The target is a USP8_dimer domain-containing protein from Panagrellus redivivus, and the sequence used may be just one domain of it. The site spans helical surfaces and a short loop, and the binder is an antibody Fv.

Target sequence: MPLIKVCQSLDSLYNIAMAYLTEKDIEKAFGYFLRFVDAVVEQLPKHPNYSSITPEYNDKLCRRTIHAISTAEKLKTEIFKSYCS

Starting design: VH: DVQLQESGPSLVKPSQTLSLTCSVTGDSVTSQSWSWIRKFPGNRLEYMGFVNRSGSTGYNPSLKSRISITRDTSKNQYYLDLNSVTTEDTATYYCANSKLDYWGQGTLVTVSA VL: DIVLTQSPATLSVTPGNSVSLSCRASQSIEVGLHWYQQKSHESPRLLIKYADILESGIPSRFSGSGSGTDFTLSINSVETEDFGMYFCQQDTARISTFGGGTKLEIK

A model of the two together, with the target as the first chain:
């Protein structure tokens, strides 16, 4: 799969997570944020053309990854409260 | 074509619980996430919290354990309870879907001794 | 907490002129910023979602721009029905926050 298609998929995952967050569908938002983080951290660095990622796009991925991790941690806490009291 | 209508008391005494009802028409209360927002004198808006499709809730930390949002699927309504109110809770209260594209008309609640 | 700072607090304009309203976030919110209008004794009305997407039924004289921390709502050729309060709102966090608002008033 071309690197540009992988990057488009990453953007889509993040945008889907954001849409669920806007709707307060916190369970789905949590799942999509985790999928985004896994794709950026575990999968993307294995791409043959990974070194071709521009500094500008890499900066965007870093900001989104930090936001996704922080948000997923907060959402997990809230989901846990809902089930455990 | 969703419509939301707030109802409840317009005057509440300090230390009491403020309880409001939002009646939802044109959609099921279980089909979306629903929120409460308030506007203070001086035009400041505060997002209070939500109840989502699965029944999970999220609350503004500034309200801590004072707030509860619940729903009743048989009446197609959702509710706000705000405990231990003070005069600083005087505001216009709005119900809305959590996308915030459908809003009720708002109801002014005054907290006064 | 994400703080949204709107400026100016009040903006006086003659109908027919164009204006821009600013919203600055205390940290990056990407494009998770929305704009609302509220007229006296009315409920807020969504104008712009995700920084630059015009909500259905909103006149095209409204537009939004920005990403990250700096966002702008623009009104091209202000009409008399446009006067009122304008709020920005973010939803990149679990709990949304609103800006302090800008009052658009007739000059």
């Amino acid at each position: 799969m071309p690197l540009i298609k992988v990057c488009q998929s990453l953007d889509s995952l993040y945008n889907i997570a954001m849409a669920y967050l806007t709707e307060k569908d916190i369970e789905k938002a949590f799942g999509y944020f985790l999928r985004f983080v896994d794709a950026v951290v575990e999968q993307l660095p294995k791409h043959p053309n990974y070194s071709s990622i521009t500094p500008e796009y890499n900066d965007k991925l870093c900001r989104r990854t930090i936001h996704a991790i922080s948000t997923a941690e907060k959402l997990k806490t809230e989901i846990f409260k809902s089930y455990c009291s | 074509d969703v419509q939301l209508q707030e109802s409840g008391p317009s005057l509440v005494k300090p230390s009491q619980t403020l309880s409001l009802t939002c009646s939802v028409t044109g959609d099921s209360v279980t089909s979306q996430s629903w929120s409460w927002i308030r506007k203070f004198p001086g035009n400041r808006l505060e997002y209070m919290g939500f109840v989502n499709r699965s029944g999970s809730t999220g609350y503004n930390p500034s309200l801590k354990s004072r707030i509860s949002i619940t729903r009743d699927t048989s009446k197609n309504q959702y509710y706000l309870d705000l405990n231990s109110v003070t005069t600083e809770d005087t505001a216009t209260y709005y119900c809305a879907n959590s996308k915030l594209d459908y809003w009720g008309q708002g109801t002014l609640v005054t907290v006064s001794a | 907490d994400i703080v949204l700072t709107q400026s100016p607090a009040t903006l006086s304009v003659t109908p027919g002129n164009s204006v821009s309203l600013s919203c600055r976030a205390s940290q990056s919110i990407e494009v998770g910023l929305h704009w609302y209008q509220q007229k006296s004794h009315e409920s807020p009305r969504l104008l712009i979602k995700y920084a630059d997407i015009l909500e259905s039924g909103i006149p095209s004289r409204f537009s939004g721009s920005g990403s990250g921390t700096d966002f702008t709502l623009s009104i091209n050729s202000v009409e008399t029905e446009d006067f009122g309060m304008y709020f920005c709102q973010q939803d990149t966090a679990r709990i949304s926050t609103f800006g302090g608002g800008t009052k658009l008033e007739i000059k």

All structures here are computed, as is every verdict on whether binding rises, falls or holds; nothing is measured. Binder residues carry H: for the heavy chain or L: for the light chain, and target residues have no prefix. Numbering is sequential along each chain.

At the start, the heavy chain meets the loop residues Lys24 and Asp25 and their neighbours Glu23, Ile26 and Glu27. The light chain also reaches Lys24, along with Met18, Thr22 and a helical stretch from Arg63 to Glu78.

Trial 1 changes H:asparagine 52 to aspartate and L:aspartate 91 to asparagine. H:Asn52 hydrogen-bonds to Glu27 and the Lys24 backbone, while L:Asp91 rests against Thr22 and hydrogen-bonds to it. The result is a predicted loss, so the starting design stays. No reliable pose emerges, but aspartate lacks the amide's hydrogen-bond donor and may repel Glu27.

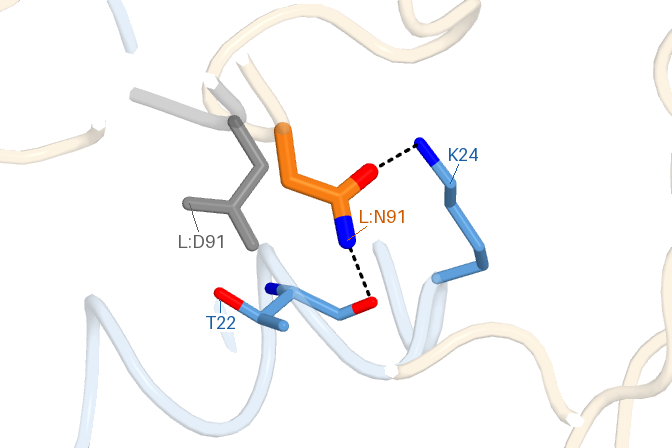
L:aspartate 91 to asparagine near Thr22 and Lys24, with the old side chain gray, the new one orange and target residues blue. In every panel, a dashed line is a polar contact in that particular model; the discussion ignores those that don't recur across predictions.

Trial 2 changes H:arginine 53 to glycine, H:serine 98 to arginine and L:tyrosine 50 to arginine. H:Arg53 forms salt bridges with Glu23 and Asp25, H:Ser98 lies against Glu23 and Lys24, and L:Tyr50 hydrogen-bonds to Thr22. A large predicted loss rules out the set. The complex cannot be modelled with confidence, so lost polar contacts and crowding at H:98 are only possible causes.

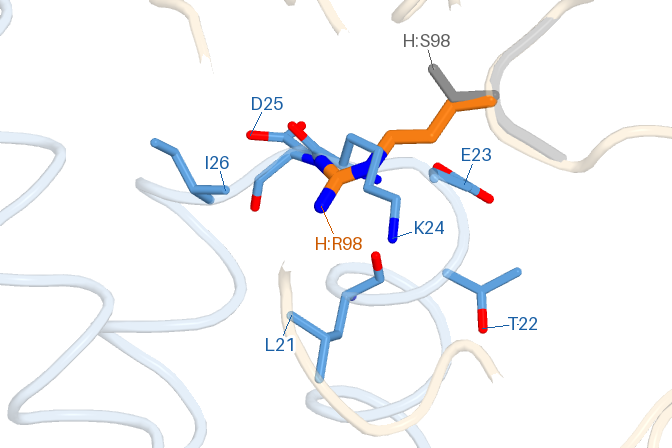
H:serine 98 to arginine, overlaid on the earlier design's pose, with target residues Leu21 through Ile26.

Trial 3 pairs H:phenylalanine 50 to leucine with H:serine 98 to phenylalanine. The H:Phe50 ring touches Lys24 and Ile26, and the serine touches Glu23 and Lys24. The predicted loss is large, and neither change is kept. The pose is uncertain; a ring may not fit where serine sits, and leucine may cover Ile26 poorly.

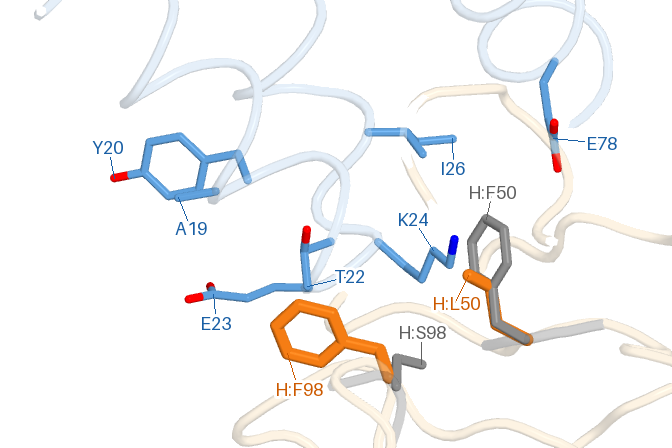
H:serine 98 to phenylalanine and H:phenylalanine 50 to leucine, overlaid on the earlier pose near Glu23, Lys24 and Ile26.

Trial 4 changes H:arginine 53 to histidine and L:tyrosine 50 to valine. The arginine pairs with Glu23 and Asp25, and the tyrosine bonds to Thr22. This gives a predicted loss, leaving the starting design in place. There is no dependable structure to inspect, though a mostly neutral histidine and a short, nonpolar valine would probably give up those interactions.

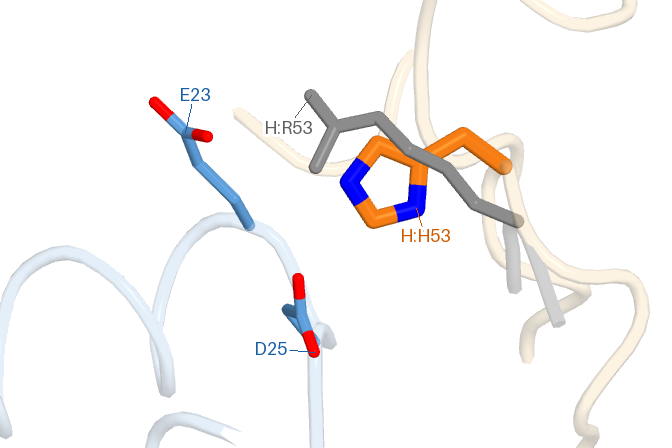
H:arginine 53 to histidine beside Glu23 and Asp25.

Trial 5 changes H:serine 54 to arginine in CDR-H2 and L:threonine 92 to alanine in CDR-L3. The serine hydrogen-bonds to Glu27; the threonine touches Met18 and His67 and bonds to His67 through its backbone. A large predicted gain makes this the best design so far.

H:Arg54 forms salt bridges with Asp25 and Glu27 and lies along Glu27 and the like-charged Lys28. L:Ala92 keeps the His67 contacts, and H:Lys99 now touches Thr22. Pairing with two acids plausibly outweighs repulsion from Lys28, although neither change is tested alone.

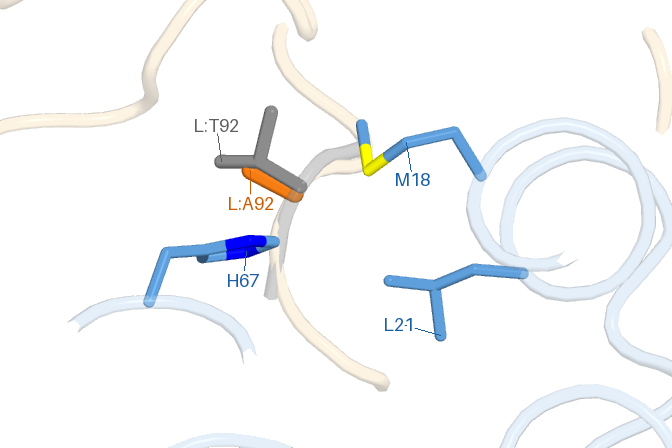
L:threonine 92 to alanine among Met18, Leu21 and His67.

Trial 6 changes H:lysine 99 to tyrosine in CDR-H3. The lysine rests on Thr22 and Glu23 and forms a salt bridge with the latter. The change brings a large predicted loss and is dropped. Tyrosine touches both residues but cannot make the bridge, and CDR-H2 loses contacts with Asp25 and Glu27. Both the missing charge and the bulky ring may unsettle the fit along this acidic stretch.

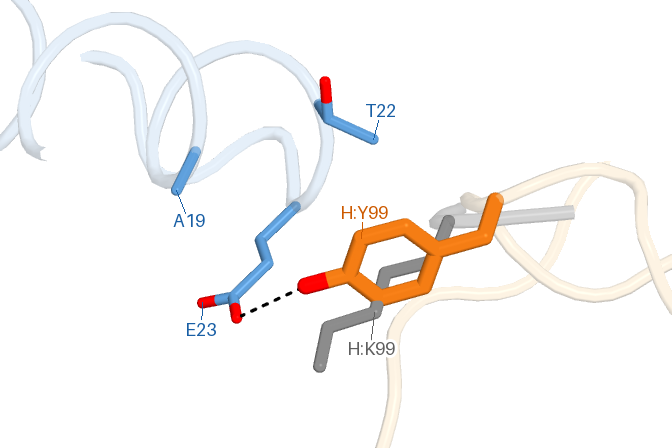
H:lysine 99 to tyrosine with Ala19, Thr22 and Glu23.

Trial 7 combines H:serine 98 to alanine with L:arginine 94 to leucine. The serine contacts Glu23 and Lys24. L:Arg94 lies across Ile26, Leu75 and Glu78, pairs with Glu78 and bonds to Lys24 through its backbone. Both changes carry forward on a predicted gain.

L:Leu94 gives up the salt bridge but keeps the other contacts and adds Leu21, while H:Ala98 still meets Glu23. H:Asn52 and H:Ser56 lose their bonds to Glu27. Leucine probably suits this largely hydrophobic patch, though alanine may share the credit.

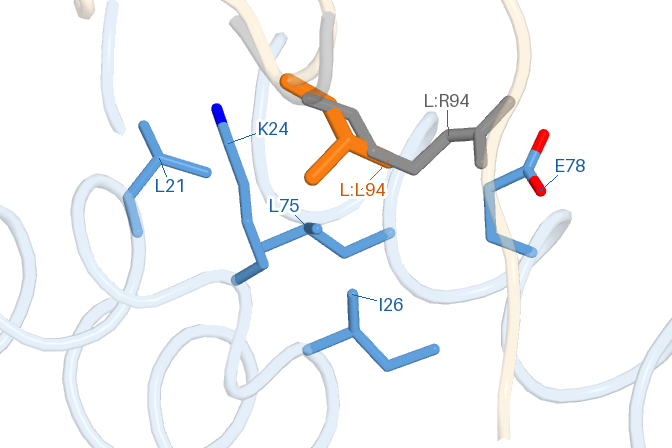
L:arginine 94 to leucine among Leu21, Lys24, Ile26, Leu75 and Glu78.

Trial 8 changes H:phenylalanine 50 to glutamine, replacing the ring that sits against Lys24 and Ile26. A predicted loss follows, and phenylalanine stays. Glutamine reaches only Lys24, and L:Leu94 loses touch with Leu21 and Ile26. A polar amide seems a poor substitute for the ring on this nonpolar surface.

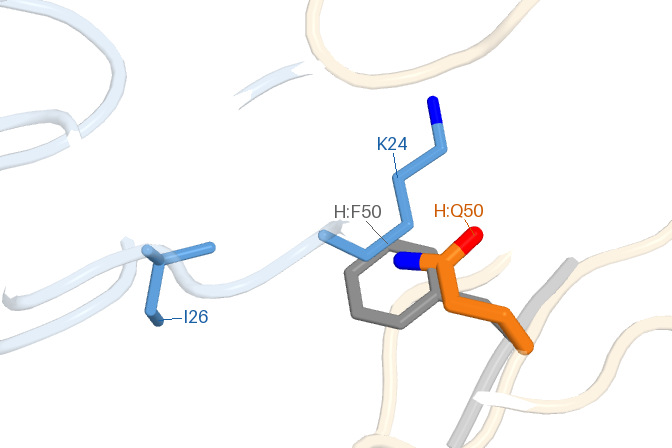
H:phenylalanine 50 to glutamine beside Lys24 and Ile26.

Trial 9 changes L:valine 31 to glutamate in CDR-L1, where valine makes no lasting target contact. The outcome is a predicted gain, and the change is kept. L:Glu31 forms a salt bridge with Arg64, and the bonds from H:Asn52 and H:Ser56 to Glu27 return. The gain belongs to this single change, most likely because it places another acid beside a basic patch.

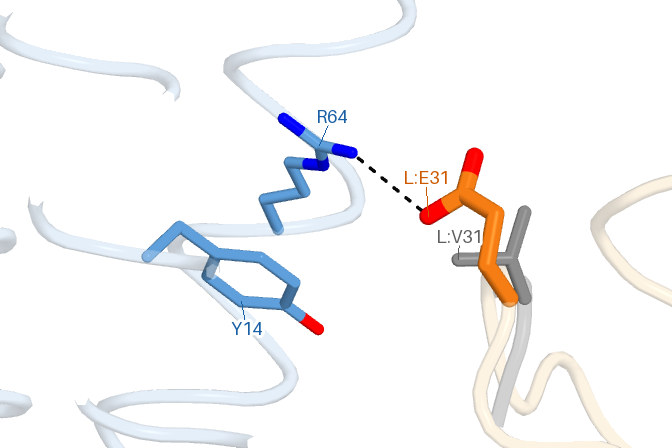
L:valine 31 to glutamate near Tyr14 and Arg64.

Trial 10 changes H:serine 33 to glycine, H:serine 56 to threonine and L:isoleucine 29 to valine. H:Ser33 hydrogen-bonds to the Glu23 backbone, H:Ser56 bonds to Glu27 and Ser82, and L:Ile29 has no consistent target partner. With a predicted gain, this becomes the best design so far.

H:Thr56 keeps the Glu27 bond and adds contact with Ile26, while H:Gly33 only grazes Glu23 and L:Val29 only grazes Met18. Threonine's extra methyl group may help. However, H:Lys99 loses its salt bridge and L:Leu94 leaves Leu21 and Ile26, so the contacts do not fully explain the result.

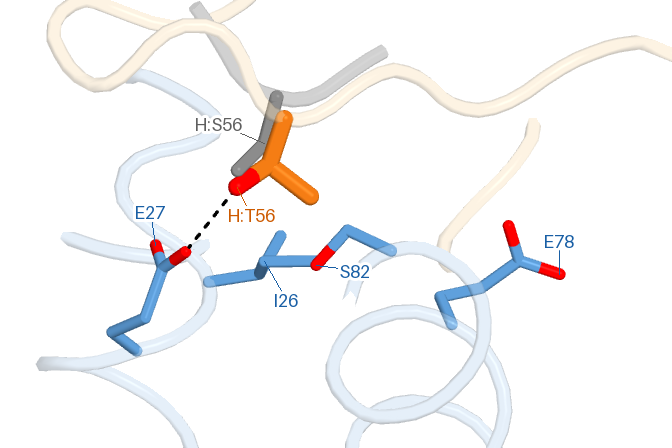
H:serine 56 to threonine with Ile26, Glu27, Glu78 and Ser82.

Trial 11 changes H:arginine 53 to lysine and L:aspartate 91 to valine. By now the arginine only brushes Asp25, while the aspartate still touches and hydrogen-bonds to Thr22. Predicted binding is about unchanged, and the pair is not adopted. H:Lys53 forms a salt bridge with Asp25, whereas L:Val91 makes only faint contact with Met18, Leu21 and Thr22. The new bridge may offset the lost bond, or neither may matter much.

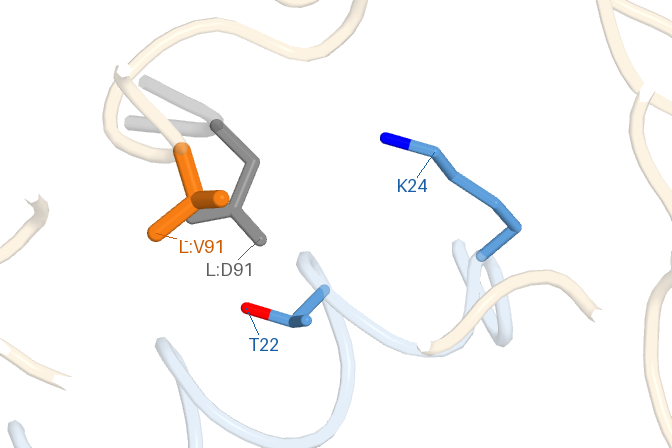
L:aspartate 91 to valine near Thr22 and Lys24.

Trial 12 tests H:phenylalanine 50 to glutamine in the current background, where the ring still covers Lys24 and Ile26. It comes out as a predicted loss and is discarded. Glutamine again misses Ile26, and the return of the H:Lys99 salt bridge does not compensate. This strengthens the inference that covering Ile26 matters.

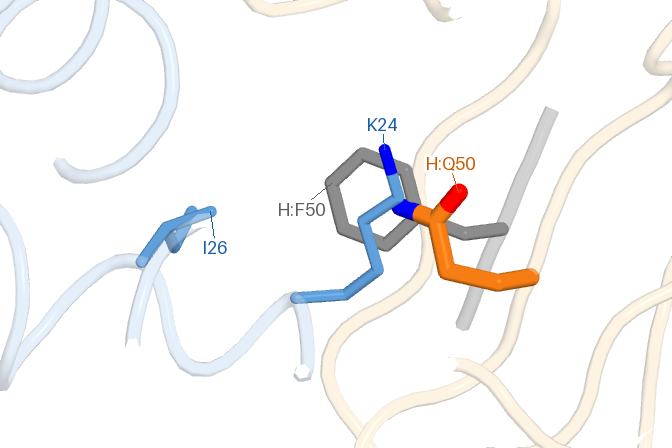
H:phenylalanine 50 to glutamine with Lys24 and Ile26.

Trial 13 changes H:phenylalanine 50 to methionine, H:asparagine 52 to glutamate and L:tyrosine 50 to tryptophan. H:Phe50 contacts Lys24 and Ile26, H:Asn52 touches Lys24 and bonds to its backbone and to Glu27, and L:Tyr50 bonds to Thr22. The set is rejected on a large predicted loss.

H:Met50 touches only Lys24, H:Glu52 lies against Lys24 and Ile26, and L:Trp50 spreads over Met18, Ala19 and Thr22. The old hydrogen bonds are gone, and the added surface apparently cannot replace them. An acid near Glu27 may also be costly.

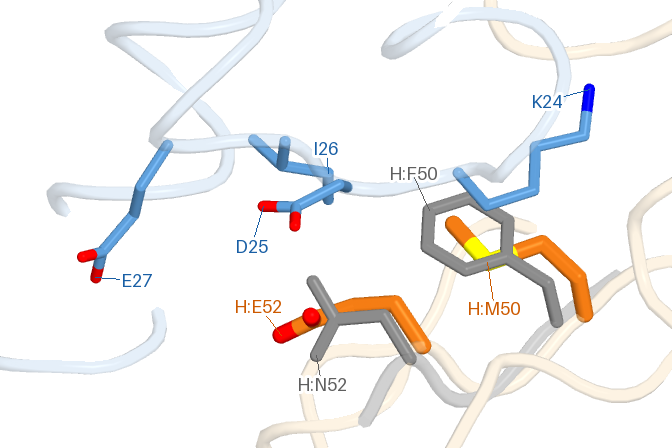
H:asparagine 52 to glutamate and H:phenylalanine 50 to methionine, with target residues Lys24 through Glu27.

Trial 14 changes H:asparagine 52 to isoleucine and H:arginine 53 to serine. The asparagine bonds to the Lys24 backbone and Glu27, and the arginine skims Asp25. Here the predicted loss is large, so neither is retained. H:Ile52 touches Lys24 without hydrogen bonding, H:Ser53 finds no stable partner, and H:Phe50 and H:Thr56 both come off Ile26. Losing the amide is the likelier cause, though the changes are not separated.

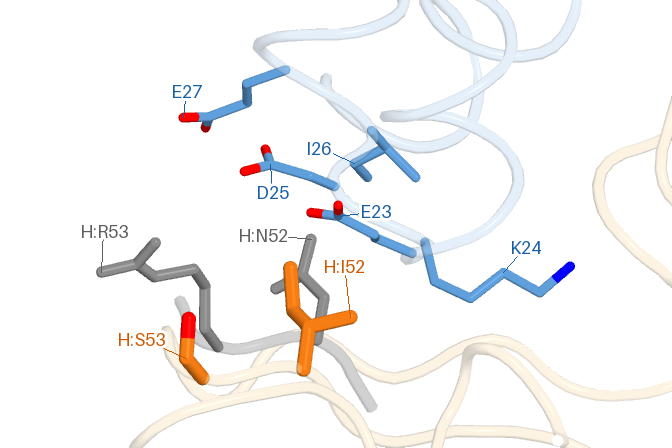
H:asparagine 52 to isoleucine and H:arginine 53 to serine, with target residues Glu23 through Glu27.

Trial 15 changes H:alanine 98 to arginine, L:glutamate 30 to methionine and L:glutamate 31 to aspartate. H:Ala98 sits against Glu23 and Lys24. L:Glu30 touches Tyr14 and forms salt bridges with Arg63 and Arg64, and L:Glu31 pairs with Arg64. A large predicted loss leaves the best design so far standing. Without a trustworthy pose, crowding at H:98 and weaker charge pairing in CDR-L1 remain conjectures.

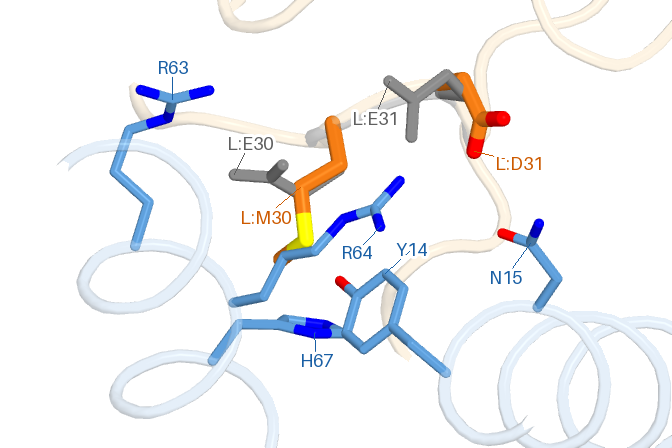
L:glutamate 30 to methionine and L:glutamate 31 to aspartate, overlaid on the earlier pose near Tyr14, Arg63 and Arg64.

Trial 16 changes L:leucine 94 to alanine and L:serine 96 to isoleucine, both in CDR-L3. The leucine contacts Leu75 and Glu78 and bonds to Lys24 through its backbone; the serine scarcely reaches Lys24. The pair produces a large predicted loss and is set aside. L:Ala94 loses the backbone bond and only grazes Lys74 and Leu75, while L:Ile96 rests against Lys24. Alanine may be too small to bridge loop and helix, and isoleucine may disturb the fit around Lys24.

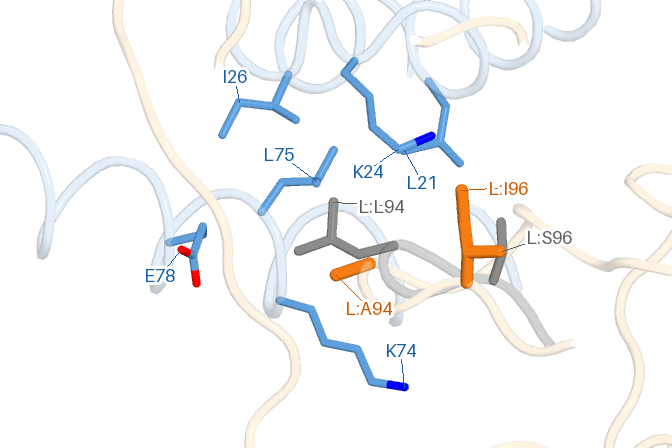
L:leucine 94 to alanine and L:serine 96 to isoleucine near Lys24, Lys74, Leu75 and Glu78.

Trial 17 changes L:glutamate 31 to proline and L:leucine 94 to phenylalanine. The glutamate pairs with Arg64, and the leucine touches Leu75 and Glu78 while its backbone bonds to Lys24. Predicted binding stays roughly level, so the best design so far remains. L:Pro31 trades the salt bridge for contact with Met18. L:Phe94 keeps the backbone bond and covers Ile26, Lys74, Leu75 and Glu78. Its broader contact may balance the lost charge pair.

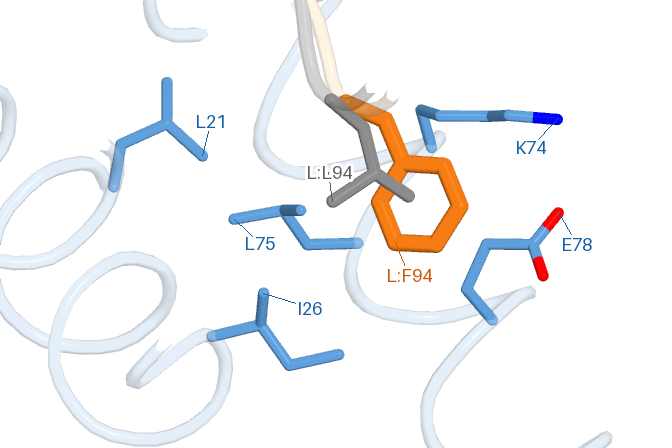
L:leucine 94 to phenylalanine among Leu21, Ile26, Lys74, Leu75 and Glu78.

The overall best is the design from trial 10, a large predicted gain over the start with a confidently modelled interface. Its new residues are H:Gly33, H:Arg54, H:Thr56, H:Ala98, L:Val29, L:Glu31, L:Ala92 and L:Leu94.

Final design: VH: DVQLQESGPSLVKPSQTLSLTCSVTGDSVTSQGWSWIRKFPGNRLEYMGFVNRRGTTGYNPSLKSRISITRDTSKNQYYLDLNSVTTEDTATYYCANAKLDYWGQGTLVTVSA VL: DIVLTQSPATLSVTPGNSVSLSCRASQSVEEGLHWYQQKSHESPRLLIKYADILESGIPSRFSGSGSGTDFTLSINSVETEDFGMYFCQQDAALISTFGGGTKLEIK

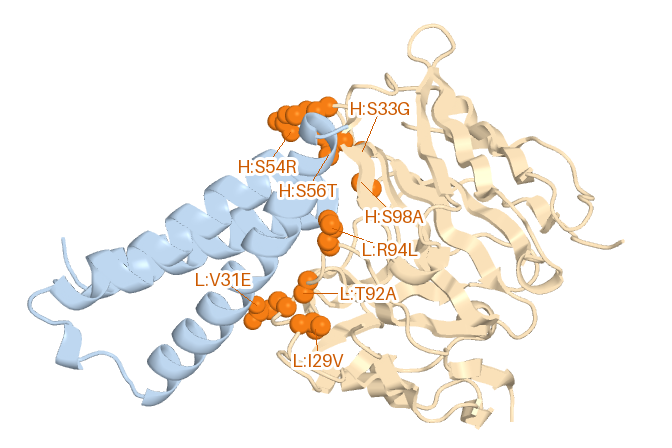
The whole final complex, with the target pale blue, the binder pale orange and side chains that differ from the start as orange spheres.

The predictions favor a binder that surrounds the Lys24 loop and matches the charged patches nearby. On the heavy chain, that means an aromatic ring at H:50 over Lys24 and Ile26, a neutral hydrogen-bonding amide at H:52, arginine at H:54 facing Asp25 and Glu27, and threonine at H:56. Beside Glu23, they favor a small residue at H:98 and lysine at H:99.

On the light chain, they favor acids at L:30 and L:31 facing the Arg63 and Arg64 patch, a small residue at L:92 with its backbone bonded to His67, and a sizeable hydrophobic side chain at L:94 against Leu75. Tyrosine at L:50 and a positive charge at H:53 also look worth keeping, while L:91 appears more tolerant. Only the preferences at H:50, H:99 and L:31 rest on single changes.

The predictions argue against glutamine at H:50 and tyrosine at H:99. With less certainty, because these changes come in combinations, they also argue against bulk at H:98, an acid or a hydrophobic residue at H:52, and shrinking L:94 while enlarging L:96.